# Designing a minibinder against a capsule biosynthesis phosphatase

The target is a capsule biosynthesis phosphatase from Eubacteriales.

Target sequence: MNKIIFLDVDGVLNSKFWNNDHQREISEGKYVDPEAVKLLGTLVKRTNAKLILHSGWRFWFDESMKPVRPEAEFFANALAKEEISIYGVTPDLTTEEIRKTKKFSLVKADEILKWLDDNSSFTKWVVLDDLDLHNEEVARHQVKTDPEIGLTEKDVEKAIEILK

Starting binder sequence: HRRFGMTIEEAMRIYIDAYFRHRDKLPDEVFEAGEYLLFPLEKAMEDPEGKELYIEMAEDLAKDFRPVDEELAEIYEDIARRLRA

Predicted starting complex, target first:
């Protein structure tokens, strides 16, 4: 069965408390918590889900999913240590109207749903995001992380249950 | 990016720090707008046809942050100036 994890990074693979304790790493462009990445690795191994990057971070990857900045390279290398690769990214559906009204949370949900519509063989999916995406279908598939601590073991278990 | 403004690296570090500092003071849409501005900023600076919308976003973000973080508001105004250059 084809399974998808839609991944946001900020508030999931980094967090308020991690950032406060790791200011040196952040000053060097090392923006992700290796322990959160290990938890993501556990989730991927237990589900065999493919990872779709959903967030601003997707703009730092090219069409071949190669990082185009050192910060993205560090992130991709951290994923690779846990045997995770980025399968793809969600499309950018922003418009002039969305930018003027700041309804970006509706765009994020539409970007996820558009990806799924274009890839209809994937029937099980979960979203890891700390934000309210203001869409009932997406919310039923979301594990909403706590941005103070990021991804937890409890979140991983919820995601596994959604992907069953 | 030259020294008469903020580097992309510095802008992203400040974005990531501000994301967690101000979460309970401003709507989520403000932080999402920052995300859609800052990650593609380097390419936006190279695209004269798309710049105007990014300039407007930066100016709006400056207004949103000014009541809670004047330094960050000035950073977004600097971004708008750099996009106009």
């Amino acid at each position: 069965m084809n399974k998808i994890i839609f991944l946001d990074v900020d508030g999931v693979l980094n967090s308020k408390f991690w950032n406060n304790d790791h200011q040196r790493e952040i000053s060097e462009g090392k923006y992700v918590d290796p322990e959160a990445v290990k938890l993501l690795g556990t989730l991927v191994k237990r589900t065999n889900a493919k990872l779709i990057l959903h967030s601003g971070w997707r703009f730092w990857f090219d069409e071949s999913m190669k990082p185009v900045r050192p910060e993205a390279e560090f992130f991709a290398n951290a994923l690779a240590k846990e045997e995770i690769s980025i399968y793809g990214v969600t499309p950018d559906l922003t418009t002039e109207e969305i930018r003027k009204t700041k309804k970006f949370s509706l765009v994020k949900a539409d970007e996820i749903l558009k990806w799924l519509d274009d890839n209809s063989s994937f029937t099980k999916w979960v979203v890891l995001d700390d934000l309210d995406l203001h869409n009932e279908e997406v919310a039923r598939h979301q594990v909403k992380t706590d941005p103070e601590i990021g991804l937890t073991e409890k979140d991983v278990e919820k995601a596994i249950e959604i992907l069953k | 990016h030259r020294r008469f403004g903020m580097t992309i690296e510095e802008a992203m570090r400040i974005y990531i720090d501000a994301y967690f500092r101000h979460r309970d003071k401003l709507p989520d849409e403000v932080f999402e707008a920052g995300e859609y501005l800052l990650f593609p900023l380097e390419k936006a600076m190279e695209d004269p046809e798309g710049k105007e919308l990014y300039i407007e976003m930066a100016e709006d973000l400056a207004k949103d942050f000014r009541p809670v973080d004047e330094e960050l508001a000035e950073i977004y105004e600097d971004i708008a100036r750099r996009l106009r250059a």

All structures and binding effects here are predicted by computation, not measured in experiments.

## Helix 1 and its neighbours

The first variant combines Met12→Phe and Asp17→Asn in binder helix 1 with Pro40→Lys in helix 2, and predicted binding is stronger. Phe12 keeps methionine's contacts with target Tyr31 and Trp60 and adds Trp57. Asn17 hydrogen-bonds to target Gln23, which aspartate only grazed. Lys40 rests on target Phe59, as proline did, and adds a salt bridge to Asp92. Any of these could help, and all three mutations enter the working design.

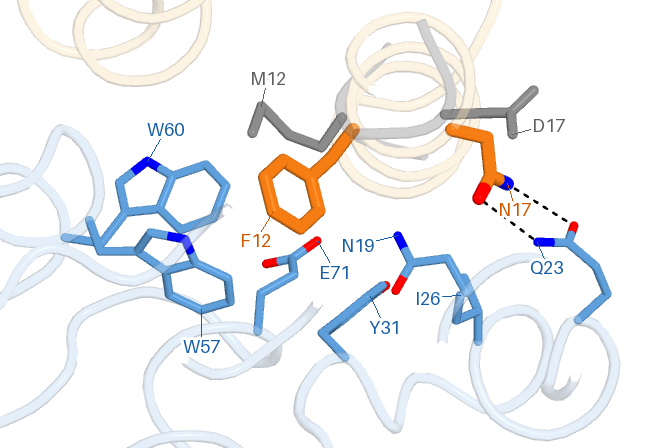
Met12→Phe and Asp17→Asn near target Gln23, Tyr31, Trp57 and Trp60, with old side chains gray, new ones orange and target residues blue. Only one of the repeated predictions is pictured each time, with dashes for its possible hydrogen bonds; the text counts only contacts that most of the models share.

Tyr54→Gln, in helix 3, leaves predicted affinity about the same. The tyrosine lies against target Arg99, while glutamine finds no lasting partner, so this contact seems dispensable. The working design keeps Tyr54.

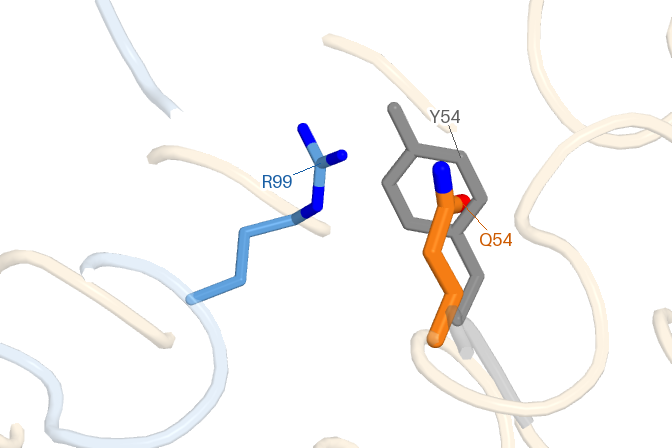
Tyr54→Gln beside target Arg99.

With Ile8→Leu in helix 1, the modelled interaction is essentially unchanged. Isoleucine touches target Trp60 and Arg69, and its isomer retains only Arg69, suggesting that reaching Trp60 from here matters little. Ile8 stays.

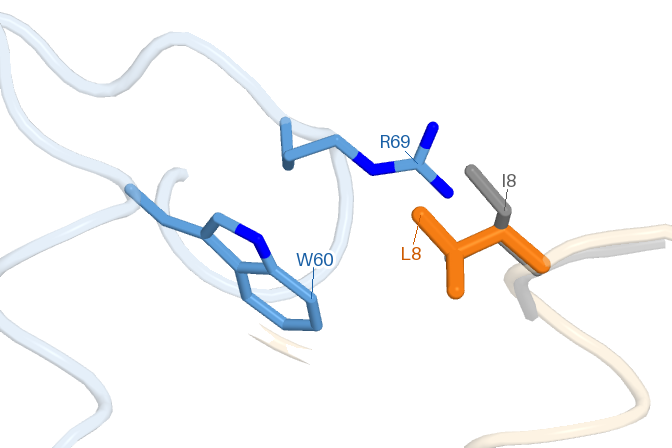
Ile8→Leu beside target Trp60 and Arg69.

## Helix 1 near target Asp10 and Asn19

Ile16→Tyr is expected to hurt binding. Tyrosine keeps isoleucine's contact with target Asp10 and adds a hydrogen bond to it, but binder Arg13 loses target Ile26, and binder Tyr19 loses its hydrogen bond to target Asp130. The larger ring may disturb its neighbours, and Ile16 is retained.

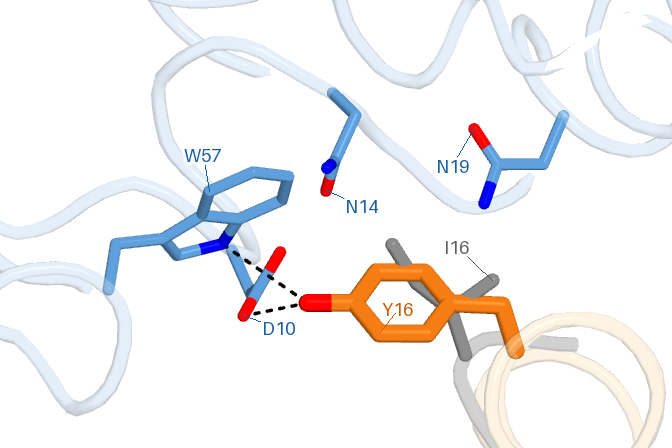
Ile16→Tyr among target Asp10, Asn14, Asn19 and Trp57.

For Phe20→Lys, predicted binding is weaker. The ring spreads across target Gly11, Asn14, Ser15, Lys16, Asn19 and Pro147, whereas lysine reaches only Lys16 and Asn19. A flexible, charged chain probably covers this patch less well than a flat ring, so Phe20 stays.

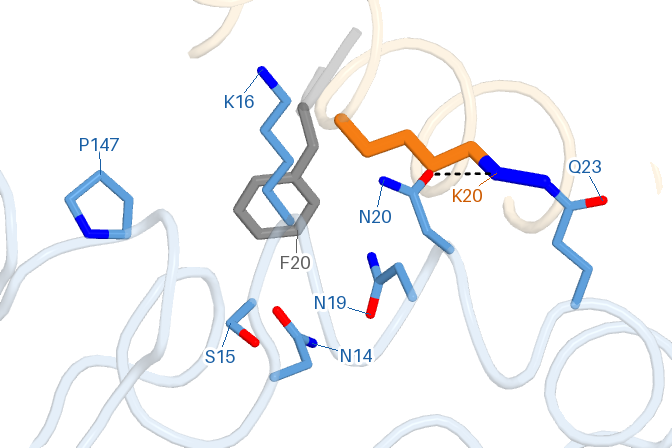
Phe20→Lys near target Ser15, Lys16, Asn19 and Pro147.

Combining Phe20→Asn with Lys43→Phe in helix 2 and Leu53→Phe in helix 3 lowers predicted affinity. Asn20 retains only target Asn19. Phe43 loses lysine's faint contact with target Phe59, and Phe53 keeps target Glu96 and Arg99 but loses Lys100. Removing the ring at position 20 is a plausible cause, though not an isolated one, and the variant is set aside.

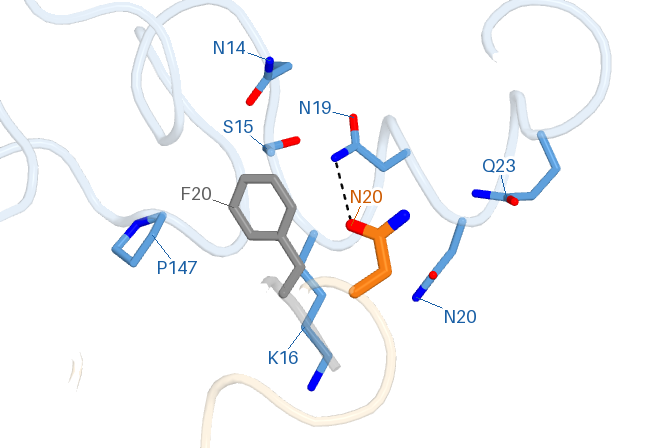
Phe20→Asn near target Ser15, Lys16, Asn19 and Pro147.

When Phe20→Gln accompanies Glu42→Trp in helix 2 and Met57→Trp in helix 3, the modelled interaction gets weaker. Gln20 covers only target Ser15, Lys16 and Asn19. Trp42 trades a salt bridge with target Arg69 for packing against Trp60, Val68 and Arg69, while Trp57 keeps methionine's target partners, Arg99 and Phe104. The lost ring or the lost charge pair could be responsible. None of these mutations is kept.

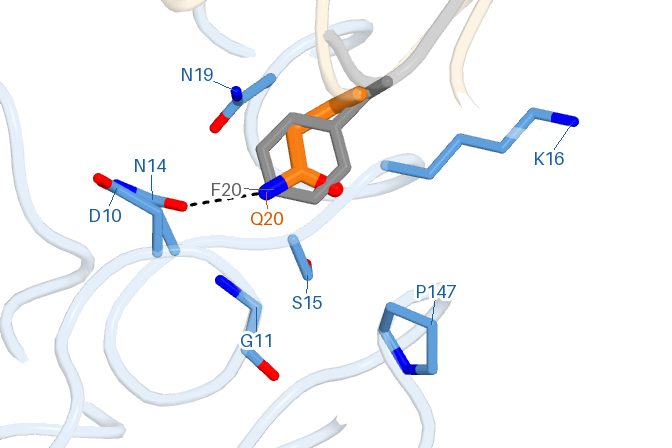
Phe20→Gln near target Gly11, Ser15, Lys16, Asn19 and Pro147.

Tyr19→His is expected to help binding. Tyrosine hydrogen-bonds to target Asp130, yet histidine has no persistent target contact, so local contacts do not explain the gain. It may be indirect: binder Phe12 now touches target Glu71, and binder Arg13 leaves target Ile26 for Glu28 and the Ser27 backbone. His19 joins the working design.

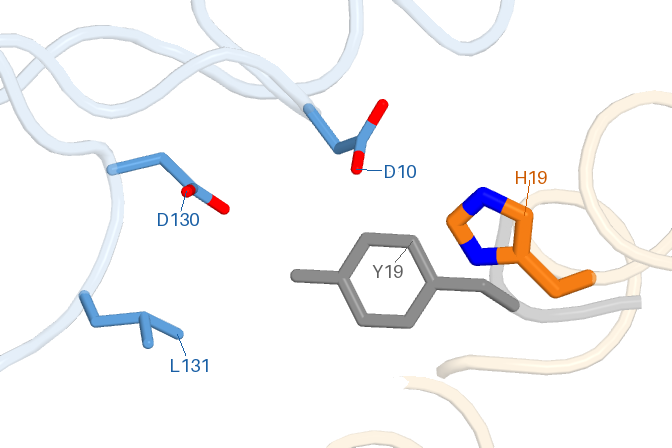
Tyr19→His near target Asp10, Asp130 and Leu131.

## Helices 1 and 2 against the target's aromatic residues

With Glu35→Asn, Phe39→Tyr and Lys40→Asn, all in helix 2, predicted affinity is much lower. Asn35 removes a negative charge close to target Asp10. Tyr39 preserves the ring's packing and adds hydrogen bonds to target Asp10 and Trp57. Asn40 still touches target Phe59 but loses the salt bridge to Asp92. That loss, or the cost of burying a hydroxyl, may outweigh the apparent gains. The working design is unchanged.

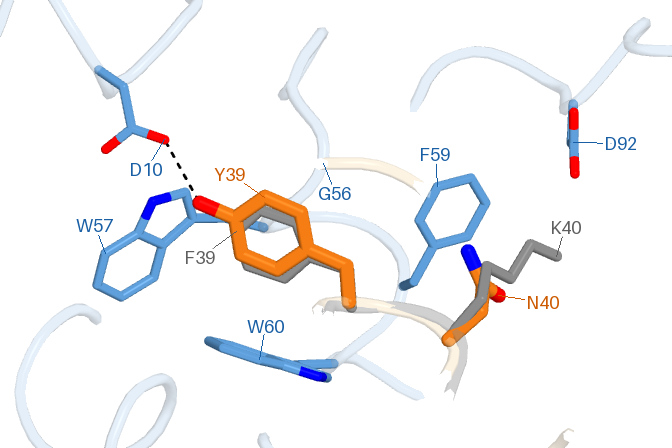
Phe39→Tyr and Lys40→Asn near target Asp10, Trp57, Phe59 and Asp92.

Arg13→Asp, in helix 1, makes predicted binding far weaker. Arginine lies along target Ser27, Glu28 and Tyr31, hydrogen-bonding to Tyr31 and the Ser27 backbone. With aspartate the binder shifts, and the acid pairs with target Arg69 close to the like-charged Glu71. A short side chain seems unable to hold the original site, and the mutation is dropped.

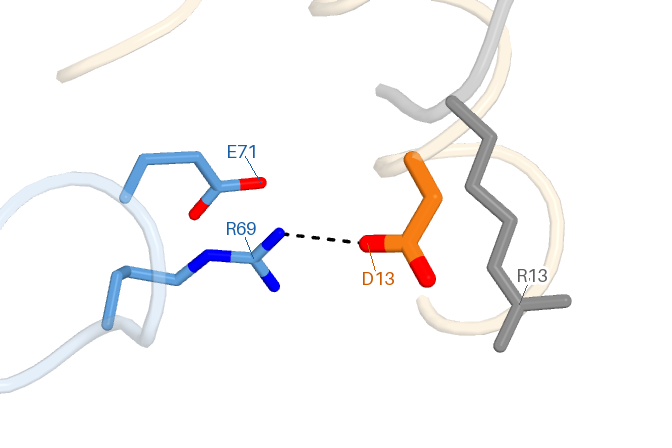
Arg13→Asp near target Arg69 and Glu71, with the old binder superimposed on the new pose.

The modelled interaction gets much weaker with Arg13→Glu, Asn17→Glu and Tyr36→Glu together. Glu13 keeps target Tyr31 but loses the Ser27 backbone bond, and Glu17 loses asparagine's bond to the target Gln23 backbone. In helix 2, Tyr36 covers target Phe59, Thr94, Arg99 and Phe104; glutamate forms a salt bridge to Arg99 but gives up Phe59 and Thr94. The damage cannot be assigned to one mutation, and none is retained.

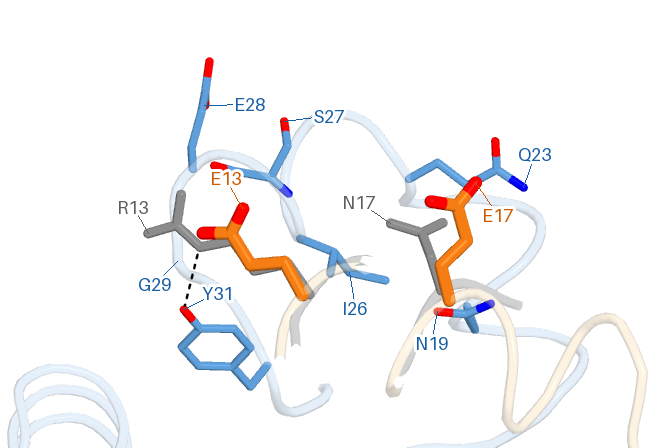
Arg13→Glu and Asn17→Glu near target Gln23, Ser27, Glu28 and Tyr31.

Arg21→Thr, Tyr36→Asp and Lys43→Met together are expected to hurt binding greatly. Binder positions 21 and 43 have little or no target contact before or after. Asp36, like glutamate, pairs with target Arg99 and touches Phe104 but loses Phe59 and Thr94. Both variants suggest, without isolating the position, that a salt bridge cannot replace this ring. This variant is also discarded.

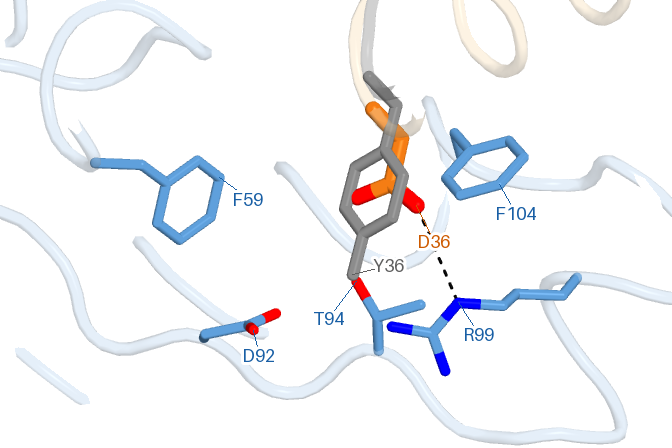
Tyr36→Asp among target Phe59, Thr94, Arg99 and Phe104.

For Arg13→Asn, predicted affinity is far lower. The binder again shifts, and asparagine hydrogen-bonds to target Arg69 instead of Ser27 and Tyr31. Since asparagine is neutral, negative charge alone is unlikely to explain the aspartate result; short reach and polarity fit both. The mutation is not kept.

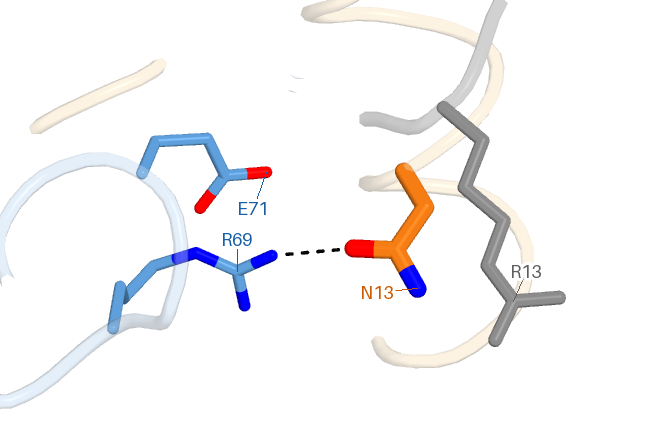
Arg13→Asn near target Arg69 and Glu71, with the old binder superimposed on the new pose.

With Phe39→Glu in helix 2, predicted binding is much weaker. Phenylalanine nestles among target Gly56, Trp57, Phe59 and Trp60, and its backbone hydrogen-bonds to Trp60. The variant cannot be placed reliably on the target, so its contacts are unknown, but a carboxylate is probably ill suited to such aromatic surroundings. Phe39 stays.

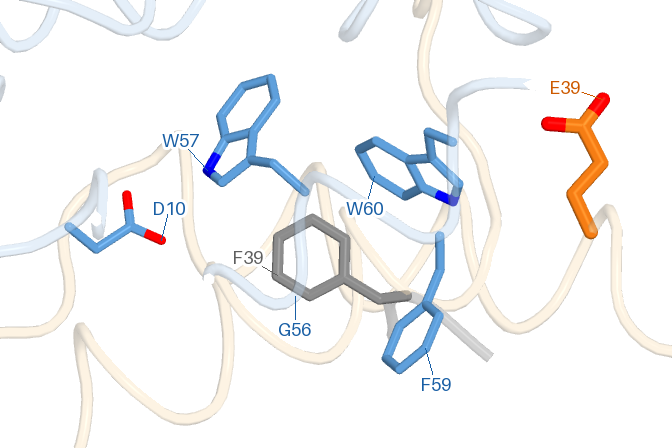
Phe39→Glu near target Trp57, Phe59 and Trp60, with the variant superimposed on the earlier design's pose.

Arg13→Phe gives higher predicted affinity. The ring gives up arginine's side-chain hydrogen bonds and lies against target Gln23, Ile26 and Ser27, while its backbone bonds to target Tyr31. Binder Ile8 and Ile16 also regain target Trp60 and Asp10, respectively. Position 13 appears to need packing surface more than positive charge, and Phe13 enters the working design.

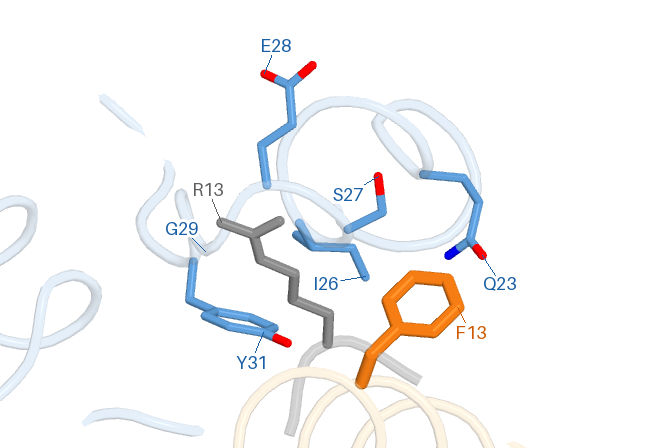
Arg13→Phe near target Gln23, Ile26, Ser27 and Tyr31.

## Aliphatic side chains facing target Phe104 and Tyr31

With Ala33→Ile in helix 2, the modelled interaction gets far weaker. Both side chains touch target Phe104, so the local contacts offer no clear explanation. The branched chain may crowd the interface, as binder Glu29 loses target Leu106 and binder Phe13 loses its backbone bond to target Tyr31. Ala33 stays.

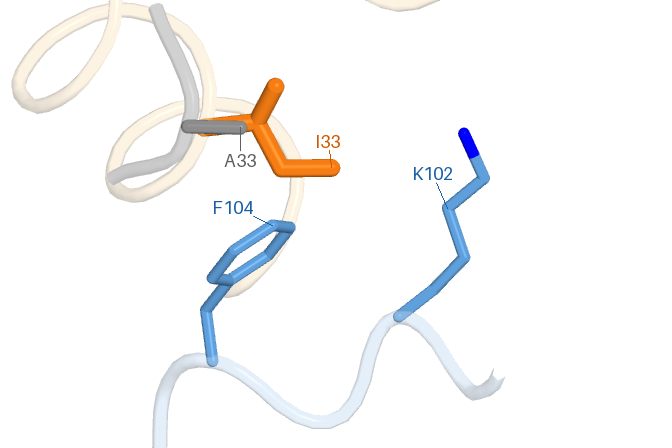
Ala33→Ile beside target Lys102 and Phe104.

Ile16→Ala, in helix 1, is expected to hurt binding severely. Alanine keeps target Tyr31 but no longer reaches Asp10, and binder Ile8 and Phe13 lose target Trp60 and Gln23, respectively. Since tyrosine also fares worse here, a medium-sized nonpolar chain seems to fit best. Ile16 is retained.

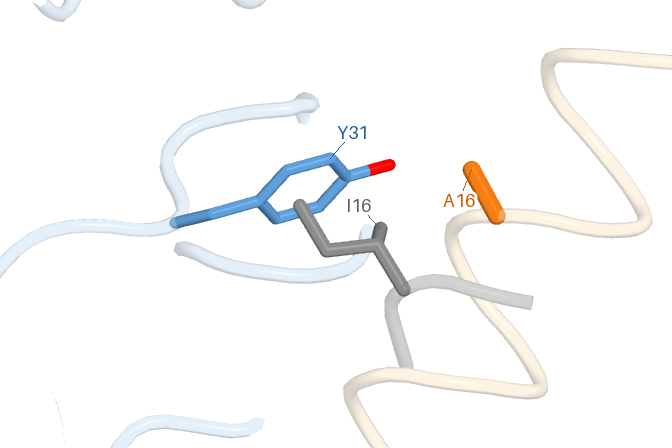
Ile16→Ala beside target Tyr31, with the old binder superimposed on the new pose.

## The whole interface

The best design carries Met12→Phe, Arg13→Phe, Asp17→Asn, Tyr19→His and Pro40→Lys. Its interface is modelled with confidence, and its predicted binding is far stronger than that of the starting design.

Final binder sequence: HRRFGMTIEEAFFIYINAHFRHRDKLPDEVFEAGEYLLFKLEKAMEDPEGKELYIEMAEDLAKDFRPVDEELAEIYEDIARRLRA

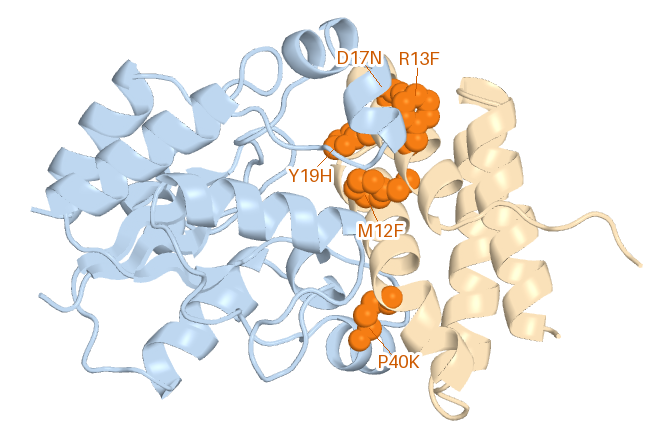
The final complex, with the target pale blue, the binder pale orange and side chains that differ from the start as orange spheres.

The predictions favor a binder that presents aromatic rings from helices 1 and 2. Single mutations support Phe13 against target Gln23, Ile26 and Ser27, Phe20 across the patch around target Lys16 and Asn19, and Phe39 among target Trp57, Phe59 and Trp60. They also favor a medium-sized isoleucine at binder position 16, a small alanine at 33, and histidine over tyrosine at 19. Support for binder Phe12, Asn17, Tyr36 and the salt bridge from Lys40 to target Asp92 comes only from combined mutations.

The predictions disfavor short polar side chains at binder position 13, charged or polar replacements for the rings at 20, 39 and probably 36, added bulk at 33, and much larger or smaller residues at 16. In these models, a new hydrogen bond or salt bridge seldom makes up for lost packing.